Changing a Minibinder at a Helical Face of RecA

The binder covers a largely helical patch on the recombinase RecA from Euryarchaeota, where nonpolar side chains lie among polar and charged ones. It is a 66-residue minibinder that meets this surface with its second and third helices. Nothing here rests on a binding measurement; every structure and outcome is a computed prediction.

Target sequence: MFHSKLDIDVPKGSNTLLSGPPLSGVSTIAKYICLDALKRKEAVIYISTKENGEKIQKWFSERTDIKGLGIVDCISKSLRLKTSIEDSNSIKYVSSSVDLTGVSVKYSNLLERFWNIEEYKDVRVTIDSLSTLLMYSNVQTVFRFLHILTGRVKKIDGYGIFTLDEDPETPQVAPIKQLIDIIIKIEKNKIIFSGFGIKEEFEFEIKEGELIVGGKK

Starting binder: HVELPPALRERIRDTADALVEFLGSIYPLLREEKGEAAAERRVYDDARDQLTEEDSQAVLDYVRSQ

Modelled complex:
């Protein structure tokens, strides 16, 4: 199940590009999708280039049990927020958003824990944001990183969710779209789903800490 | 061809797979773009963030031999 409030039948193993202009609520929607999964006792690996992992962990812990949450924090070390930053059980740190090798290692360690050791049946992987990765690495490097990551998502019948803070038709993104099964566009108060030969629109709002999805055409 | 030492692979299992899979995928790109010396340095330095000096050299030897 992709999200309990989005009436969309998304195949397991699907990789989704979640896009919208700055301030459209893309990161917030990604968090609510992950929150829904955690409430269903699924595992979530949240790779963050925009927000420190302790803040993300707090946001989720205020709303649900976070046993199945693993975070890869790509920003705290590069901002030198502390003199020493060490991995915890739930938050792994890499040197910066250009450290895709570090992300690959920390992601793999979290996936080994959730999938093989703790035997979660459902694992969801989120990157917020691909825009930051493309800012610090060329598209060919990001493509090779994502090719491996999206392949792992398909292999375990999981869900991949990759945020983009710009129009998905931007030429810089074109190579990345080869790895994507579903595009979700956020436009003001609409969620526009495209994938598997289907196009659907939904109205949405975020009200009192909940994602509310209305029917639409 | 150089093989990744079996003892290293057993010791660092998923870490080894993640390192060699990604670094192996970008090494040809780095070599073409910046030359062999720079590509080798990038691979070694990235591995060194995760591994000992000896194990990092083993990863580099493996990656550049593929």
């Amino acid at each position: 199940m992709f999200h309990s409030k989005l009436d969309i039948d998304v195949p397991k193993g699907s990789n989704t590009l979640l896009s919208g202009p700055p301030l459209s609520g893309v990161s917030t929607i990604a968090k609510y999708i992950c929150l829904d999964a955690l409430k269903r006792k699924e595992a979530v690996i949240y790779i963050s280039t925009k927000e420190n992992g302790e803040k993300i962990q707090k946001w989720f812990s205020e709303r649900t049990d976070i046993k199945g949450l693993g975070i890869v924090d790509c920003i705290s070390k590069s901002l030198r927020l502390k003199t020493s930053i060490e991995d915890s059980n739930s938050i792994k740190y890499v040197s910066s958003s250009v450290d895709l090798t570090g992300v690959s290692v920390k992601y793999s360690n979290l996936l080994e824990r959730f999938w093989n050791i703790e035997e979660y049946k459902d694992v969801r992987v989120t990157i917020d944001s691909l825009s930051t990765l493309l800012m610090y690495s060329n598209v060919q490097t990001v493509f090779r990183f994502l090719h491996i990551l999206t392949g792992r998502v398909k292999k375990i019948d999981g869900y991949g969710i990759f945020t983009l803070d710009e129009d998905p038709e931007t030429p810089q993104v074109a190579p990345i779209k080869q790895l994507i099964d579903i595009i979700i566009k956020i436009e003001k108060n609409k969620i526009i789903f495209s994938g598997f030969g289907i196009k659907e629109e939904f109205e949405f709002e975020i009200k009192e800490g909940e994602l509310i999805v209305g029917g639409k055409k | 061809h150089v093989e990744l030492p079996p003892a290293l692979r057993e010791r660092i299992r998923d870490t080894a797979d993640a390192l060699v899979e990604f670094l192996g995928s970008i090494y040809p790109l780095l070599r073409e773009e910046k030359g062999e010396a720079a590509a080798e340095r990038r691979v070694y330095d990235d591995a060194r963030d995760q591994l000992t000096e000896e194990d990092s050299q083993a990863v580099l030897d493996y990656v550049r031999s593929q």

Each candidate is built from the current lead, the best design up to that point, and compared with it. All changes are made in the binder.

1. The first candidate carries D14->A. In the starting design, D14 on helix 2 lies against the target's E112, bringing like charges together. The variant's predicted grip on the target is tighter than before. A14 rests against the target's N109 and E112, and the gain probably comes from removing the repulsion while keeping the contact. This candidate becomes the current lead.

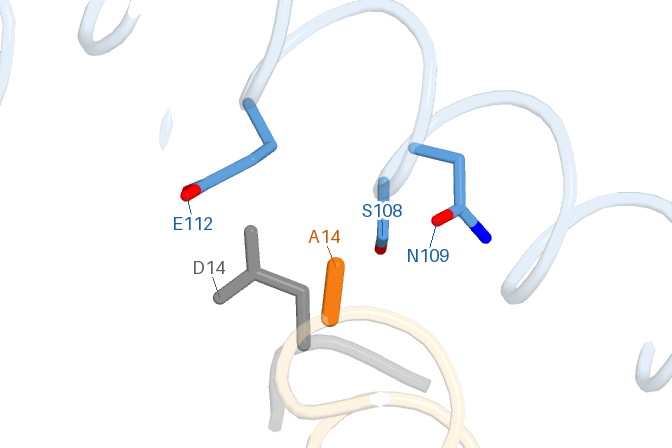
D14->A beside target residues S108, N109 and E112, with the old side chain in gray, the new one in orange and the target's residues in blue. Only one of the repeated predictions is pictured each time, with dashes for its possible hydrogen bonds; the discussion ignores those that don't recur across predictions.

2. Next come V20->A and S25->A on helix 2 and Q50->H on helix 3. V20 has no lasting contact with the target, the backbone of S25 hydrogen-bonds to the target's R144, and Q50 leans on its V105. By the model's reckoning, this variant is a stronger binder than the current lead. The new residues keep the same roles, while the binder's I26 eases away from R144, so the contacts do not explain the gain. Alanine may steady the helix, but no single change can be credited. All three are carried forward.

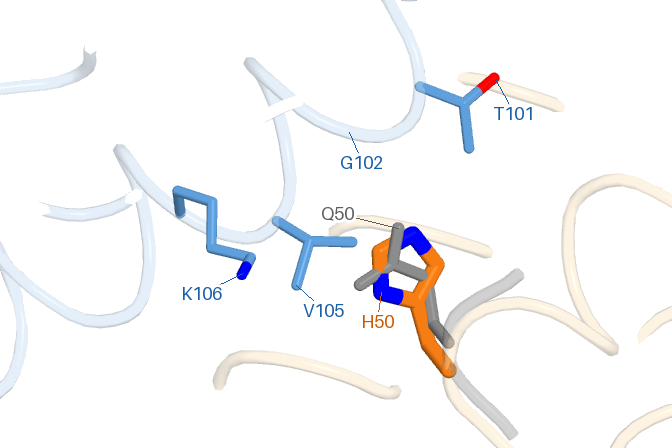
Q50->H with target residues T101, G102, V105 and K106.

3. This candidate combines T15->N, L23->F and I26->F. T15 touches the target's V105 and hydrogen-bonds to N109, L23 lies against T101, and I26 grazes T141 and R144. With these changes present, the binder's hold is expected to loosen greatly. The model cannot place the variant with confidence. Two new aromatic rings may crowd the interface, and asparagine lacks threonine's methyl group for meeting valine, but these causes cannot be separated.

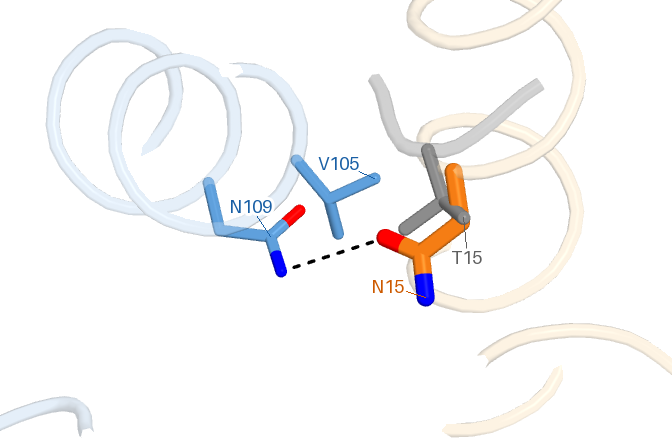
T15->N with target residues V105 and N109.

4. The changes are A14->S, A18->P and P28->A. In the current lead, A14 nestles against the target's S108, N109 and E112, A18 meets V105, and P28 brushes R144. The predicted grip is far looser than before. The binder shifts, bringing P18 against S104 and S108, while S14 and A28 make no stable contact and T15 loses its hydrogen bond to N109. Proline cannot donate a backbone hydrogen bond, so distortion of helix 2 at position 18 is a plausible cause.

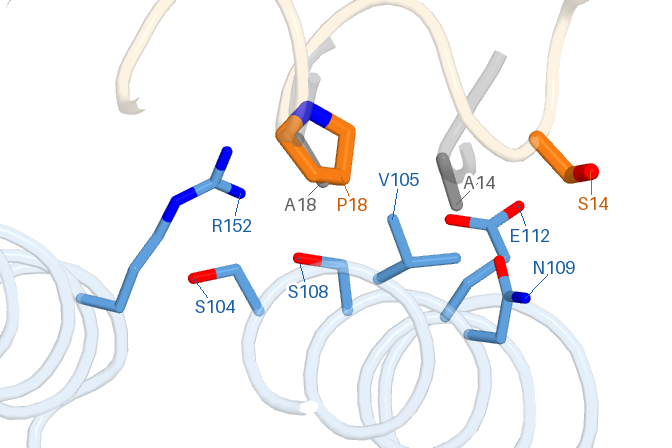
A18->P and A14->S with target residues S104, V105, S108, N109, E112 and R152.

5. Here A14->G accompanies F22->D and A25->M. A14 sits by the target's S108, N109 and E112, and the backbone of A25 bonds to R144. The ring of F22 fills a mostly nonpolar pocket formed by L100, T101, S104, F145 and I148. The model rates this variant a much weaker binder than the current lead and finds no reliable placement for it. Burying a carboxylate in that pocket would probably be costly, and glycine may also weaken the helix.

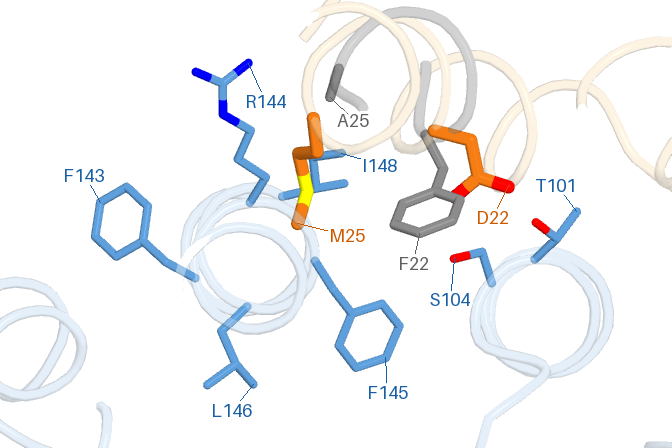
F22->D and A25->M laid onto the earlier design's pose, with target residues including T101, S104, R144, F145 and I148.

6. The next candidate has T15->I, E21->K and F22->Y. T15 supplies the hydrogen bond to the target's N109, E21 touches I148 and forms a salt bridge with R152, and F22 occupies the pocket. Given these changes, the hold is predicted to loosen sharply. Y22 keeps the pocket contacts and I15 still meets V105, but the hydrogen bond and salt bridge are gone, and K21 only skims I148. The binder's A14 also parts from N109, and A18 from V105. Lost polar pairing is a likely cause, though tyrosine's hydroxyl may add a penalty.

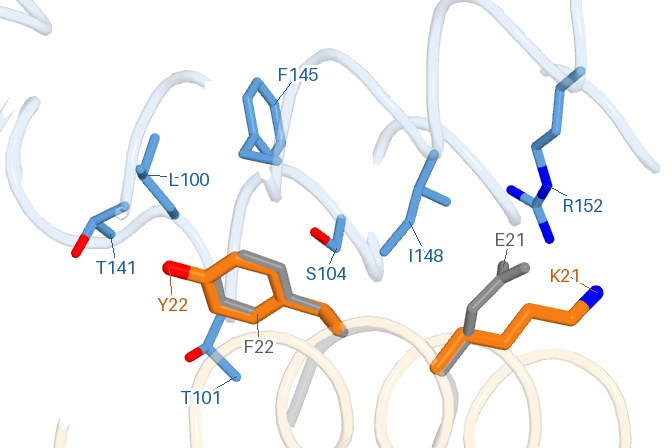
F22->Y and E21->K with target residues including L100, F145, I148 and R152.

7. This candidate joins F22->Y with R13->K and E33->R. F22 is the pocket residue, whereas R13 has no consistent partner on the target and E33 only just reaches its N138. The computed grip is much looser than before, and no dependable binding position emerges. Since the other two residues touch so little, suspicion falls on a hydroxyl in a nonpolar pocket, although F22->Y is never tested alone.

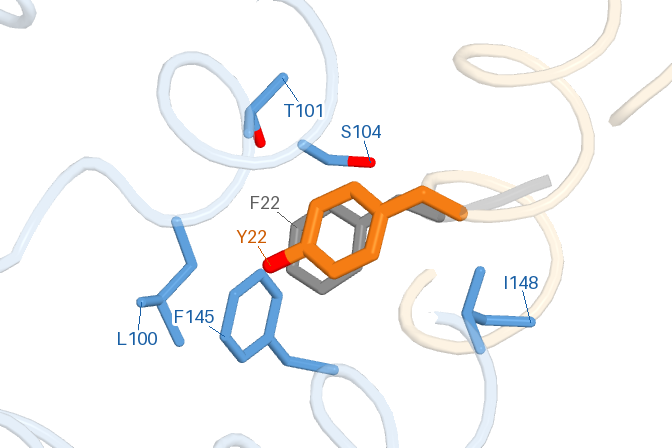
F22->Y with target residues L100, T101, S104, F145 and I148.

8. The changes are E21->R, L29->M and E33->D. E21 pairs with the target's R152, L29 lies along Q140 and R144, and E33 brushes N138. By the model's estimate, the variant is a weaker binder than the current lead. R21 still touches I148 but forms no salt bridge, D33 falls out of contact, and F22 slips from S104. M29 adds T141 and I26 regains R144, evidently without compensating. As with lysine, a positive residue at position 21 probably suits the neighboring R152 poorly.

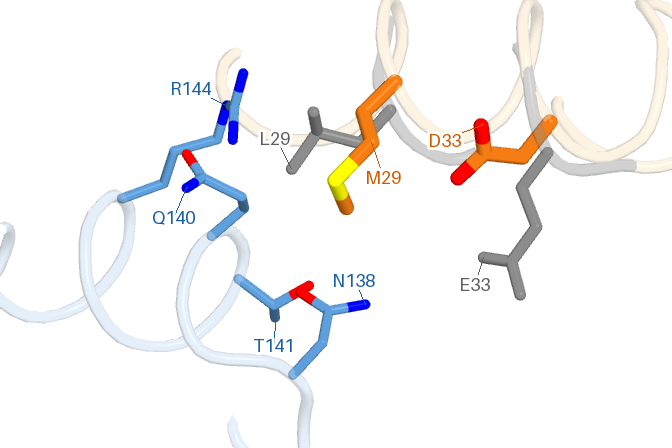
L29->M and E33->D with target residues N138, Q140, T141 and R144.

9. Now L19->A and L23->V are made together with P28->D. The leucines cover the target's V105 and T101 respectively, and P28 grazes R144. With this set, the modelled hold loosens greatly. A19 and V23 scarcely reach the target, and D28 has no stable partner. The binder's H50 gains G102, but A14 loses N109 and E112, and A18 loses V105. The shorter side chains probably leave gaps in the nonpolar interface.

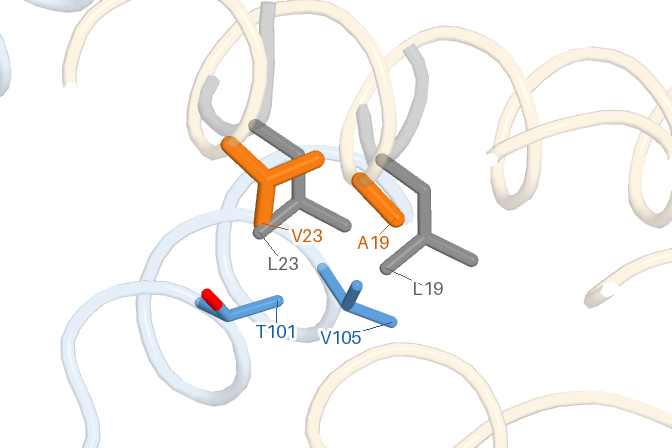
L19->A and L23->V with target residues T101 and V105.

10. This candidate carries A25->D, I26->K and L29->Q. All three original residues lie near the target's R144: A25 bonds to it through the backbone, I26 touches it lightly, and L29 rests on it and Q140. The predicted grip is far looser than before, and the binder's position becomes uncertain. An arginine offers a long hydrocarbon stem as well as a charge, and this region may need nonpolar cover that the replacements cannot give.

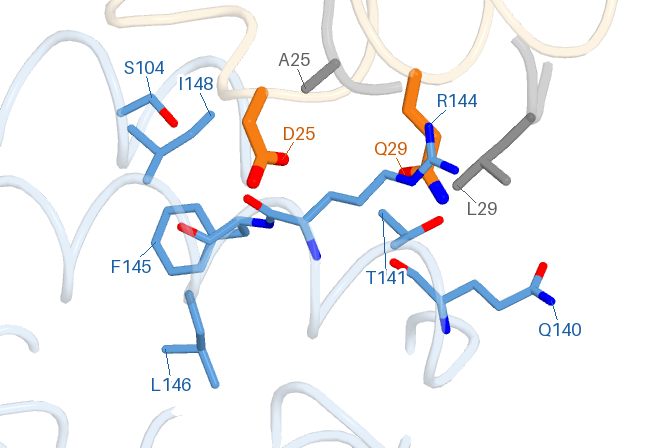
L29->Q and A25->D laid onto the earlier design's pose, with target residues including Q140, T141, R144 and I148.

11. The next changes are I12->D, in the loop before helix 2, and R31->E and K34->M, within that helix. None of the original residues is in regular contact with the target. The model judges the variant a stronger binder than the current lead. D12 lightly touches the target's N109 and the backbone of A14 gains a hydrogen bond to S108, while E31 and M34 stay out of contact. The contacts explain little here; a more negative charge or a better-seated helix may contribute. All three changes enter the current lead.

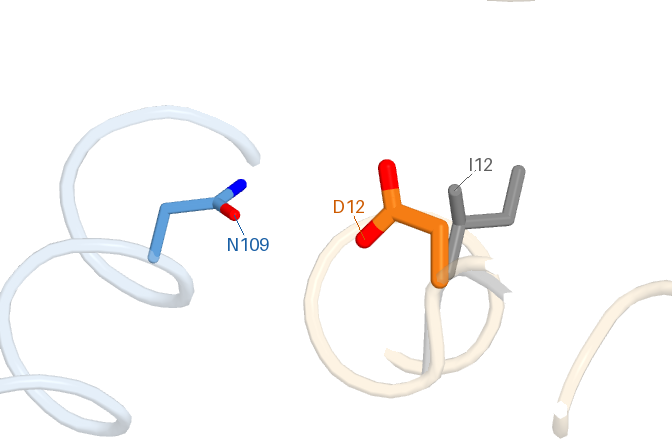
I12->D with target residue N109.

12. A14->V is tested alone. A14 touches the target's S108, N109 and E112 and now has the backbone bond to S108. With valine present, the hold is expected to stay about the same. V14 touches the same residues without that hydrogen bond, suggesting that the site tolerates a slightly larger nonpolar group. The current lead keeps alanine.

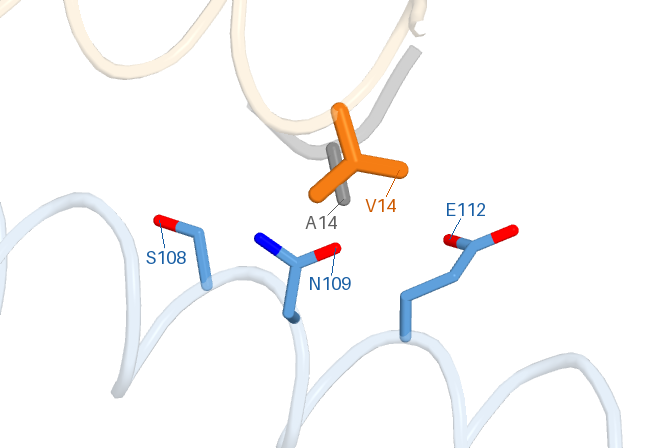
A14->V with target residues S108, N109 and E112.

13. A14->H replaces the same alanine beside the target's S108, N109 and E112. The variant's predicted grip is looser than before. H14 retains only E112. The binder's R13 loses a salt bridge that it makes with E112 in the current lead, and A18 leaves V105. The ring is probably too bulky to let the helix sit close.

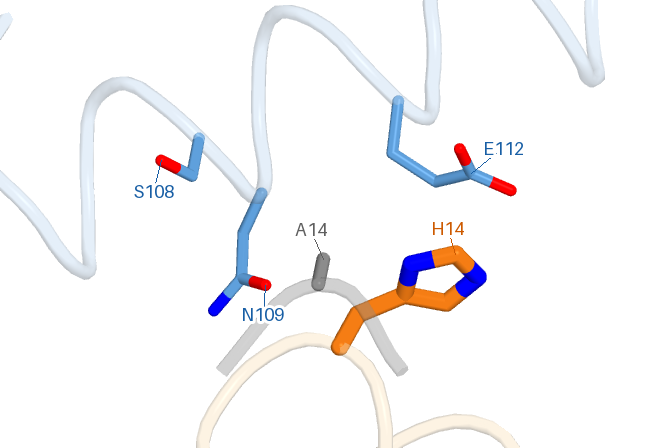
A14->H with target residues S108, N109 and E112.

14. The single change F22->S replaces the ring lodged among the target's L100, T101, S104, F145 and I148. By the model's reckoning, this is a far weaker binder than the current lead. S22 makes only glancing contact with T101, S104 and I148. L29 picks up T141, but the hydrogen bonds from A14 to S108 and from D46 to T101 disappear. The effect belongs to position 22 alone, and suggests that filling the pocket helps seat both helices.

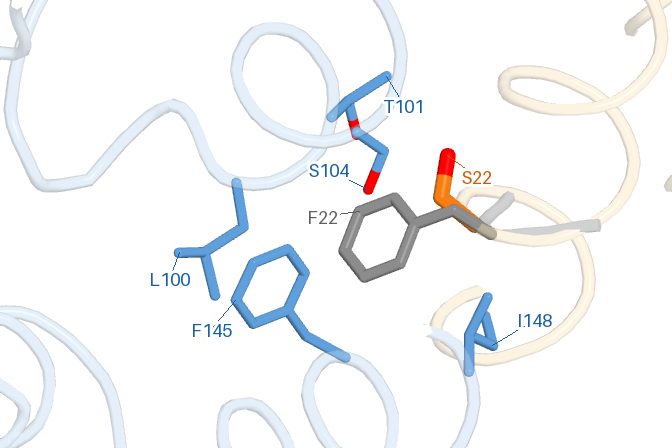
F22->S with target residues L100, T101, S104, F145 and I148.

15. Here A14->H is combined with A18->D and L29->Y. A14 adjoins the target's S108, N109 and E112, A18 meets V105, and L29 lies along Q140 and R144. Provided these changes are present, the hold is predicted to loosen severely, and the model settles on no trustworthy arrangement. The loss exceeds that from H14 alone, so a charge against V105, a bulky ring at position 29, or both probably add to it.

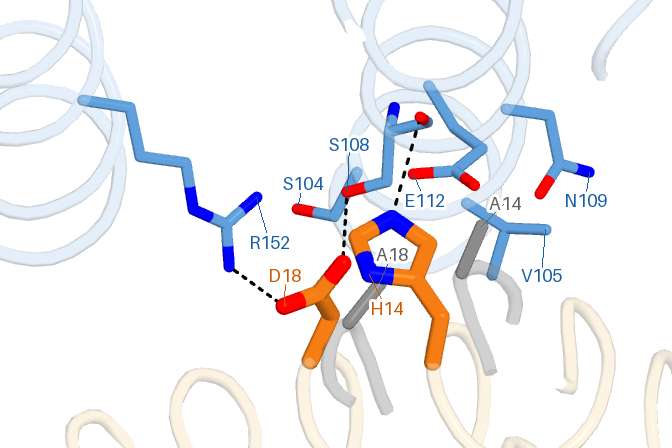
A14->H and A18->D with target residues S104, V105, S108, N109, E112 and R152.

16. This candidate has R13->Q, L19->M and A25->L. R13 forms the salt bridge with the target's E112, L19 covers V105, and the backbone of A25 bonds to R144. The computed grip is much looser than before. M19 keeps V105, and L25 keeps the backbone bond while pressing against R144 and I148. However, Q13 loses its partner, A14 its bond to S108, and F22 its contact with S104. The missing charge pair, or leucine wedging the helix outward, could be responsible.

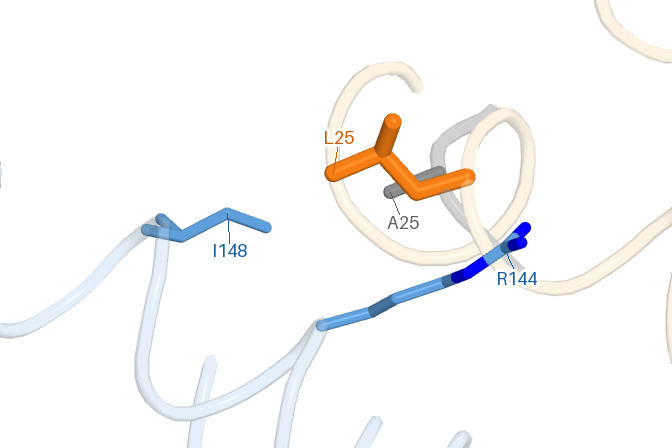
A25->L with target residues R144 and I148.

The best design overall is candidate 11, which carries I12->D, D14->A, V20->A, S25->A, R31->E, K34->M and Q50->H. It is predicted to bind far better than the starting design, and its interface is modelled with confidence.

Final binder: HVELPPALRERDRATADALAEFLGAIYPLLEEEMGEAAAERRVYDDARDHLTEEDSQAVLDYVRSQ

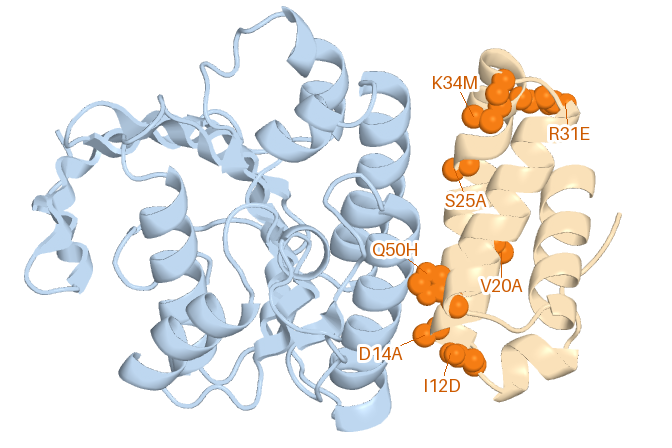
The whole final complex, with the target in pale blue, the binder in pale orange and the side chains that differ from the start as orange spheres.

For this target, the predictions favor phenylalanine at binder position 22, filling the pocket lined by the target's L100, F145 and I148. They also favor a small, uncharged residue at position 14, alanine or valine, over an acid or a bulky ring beside E112. These preferences rest on single changes; the rest are inferred from combinations and contacts.

Around the pocket, the predictions favor leucines at binder positions 19, 23 and 29, covering the target's V105, T101 and R144, with small residues at 18 and 25. The polar pairs to preserve are the binder's R13 with E112, T15 with N109, E21 with R152 and D46 with T101, while H50 adds cover for V105. Best avoided are a small or polar residue at 22, a positive charge at 21, proline at 18, and shortened or polar replacements for the interface leucines.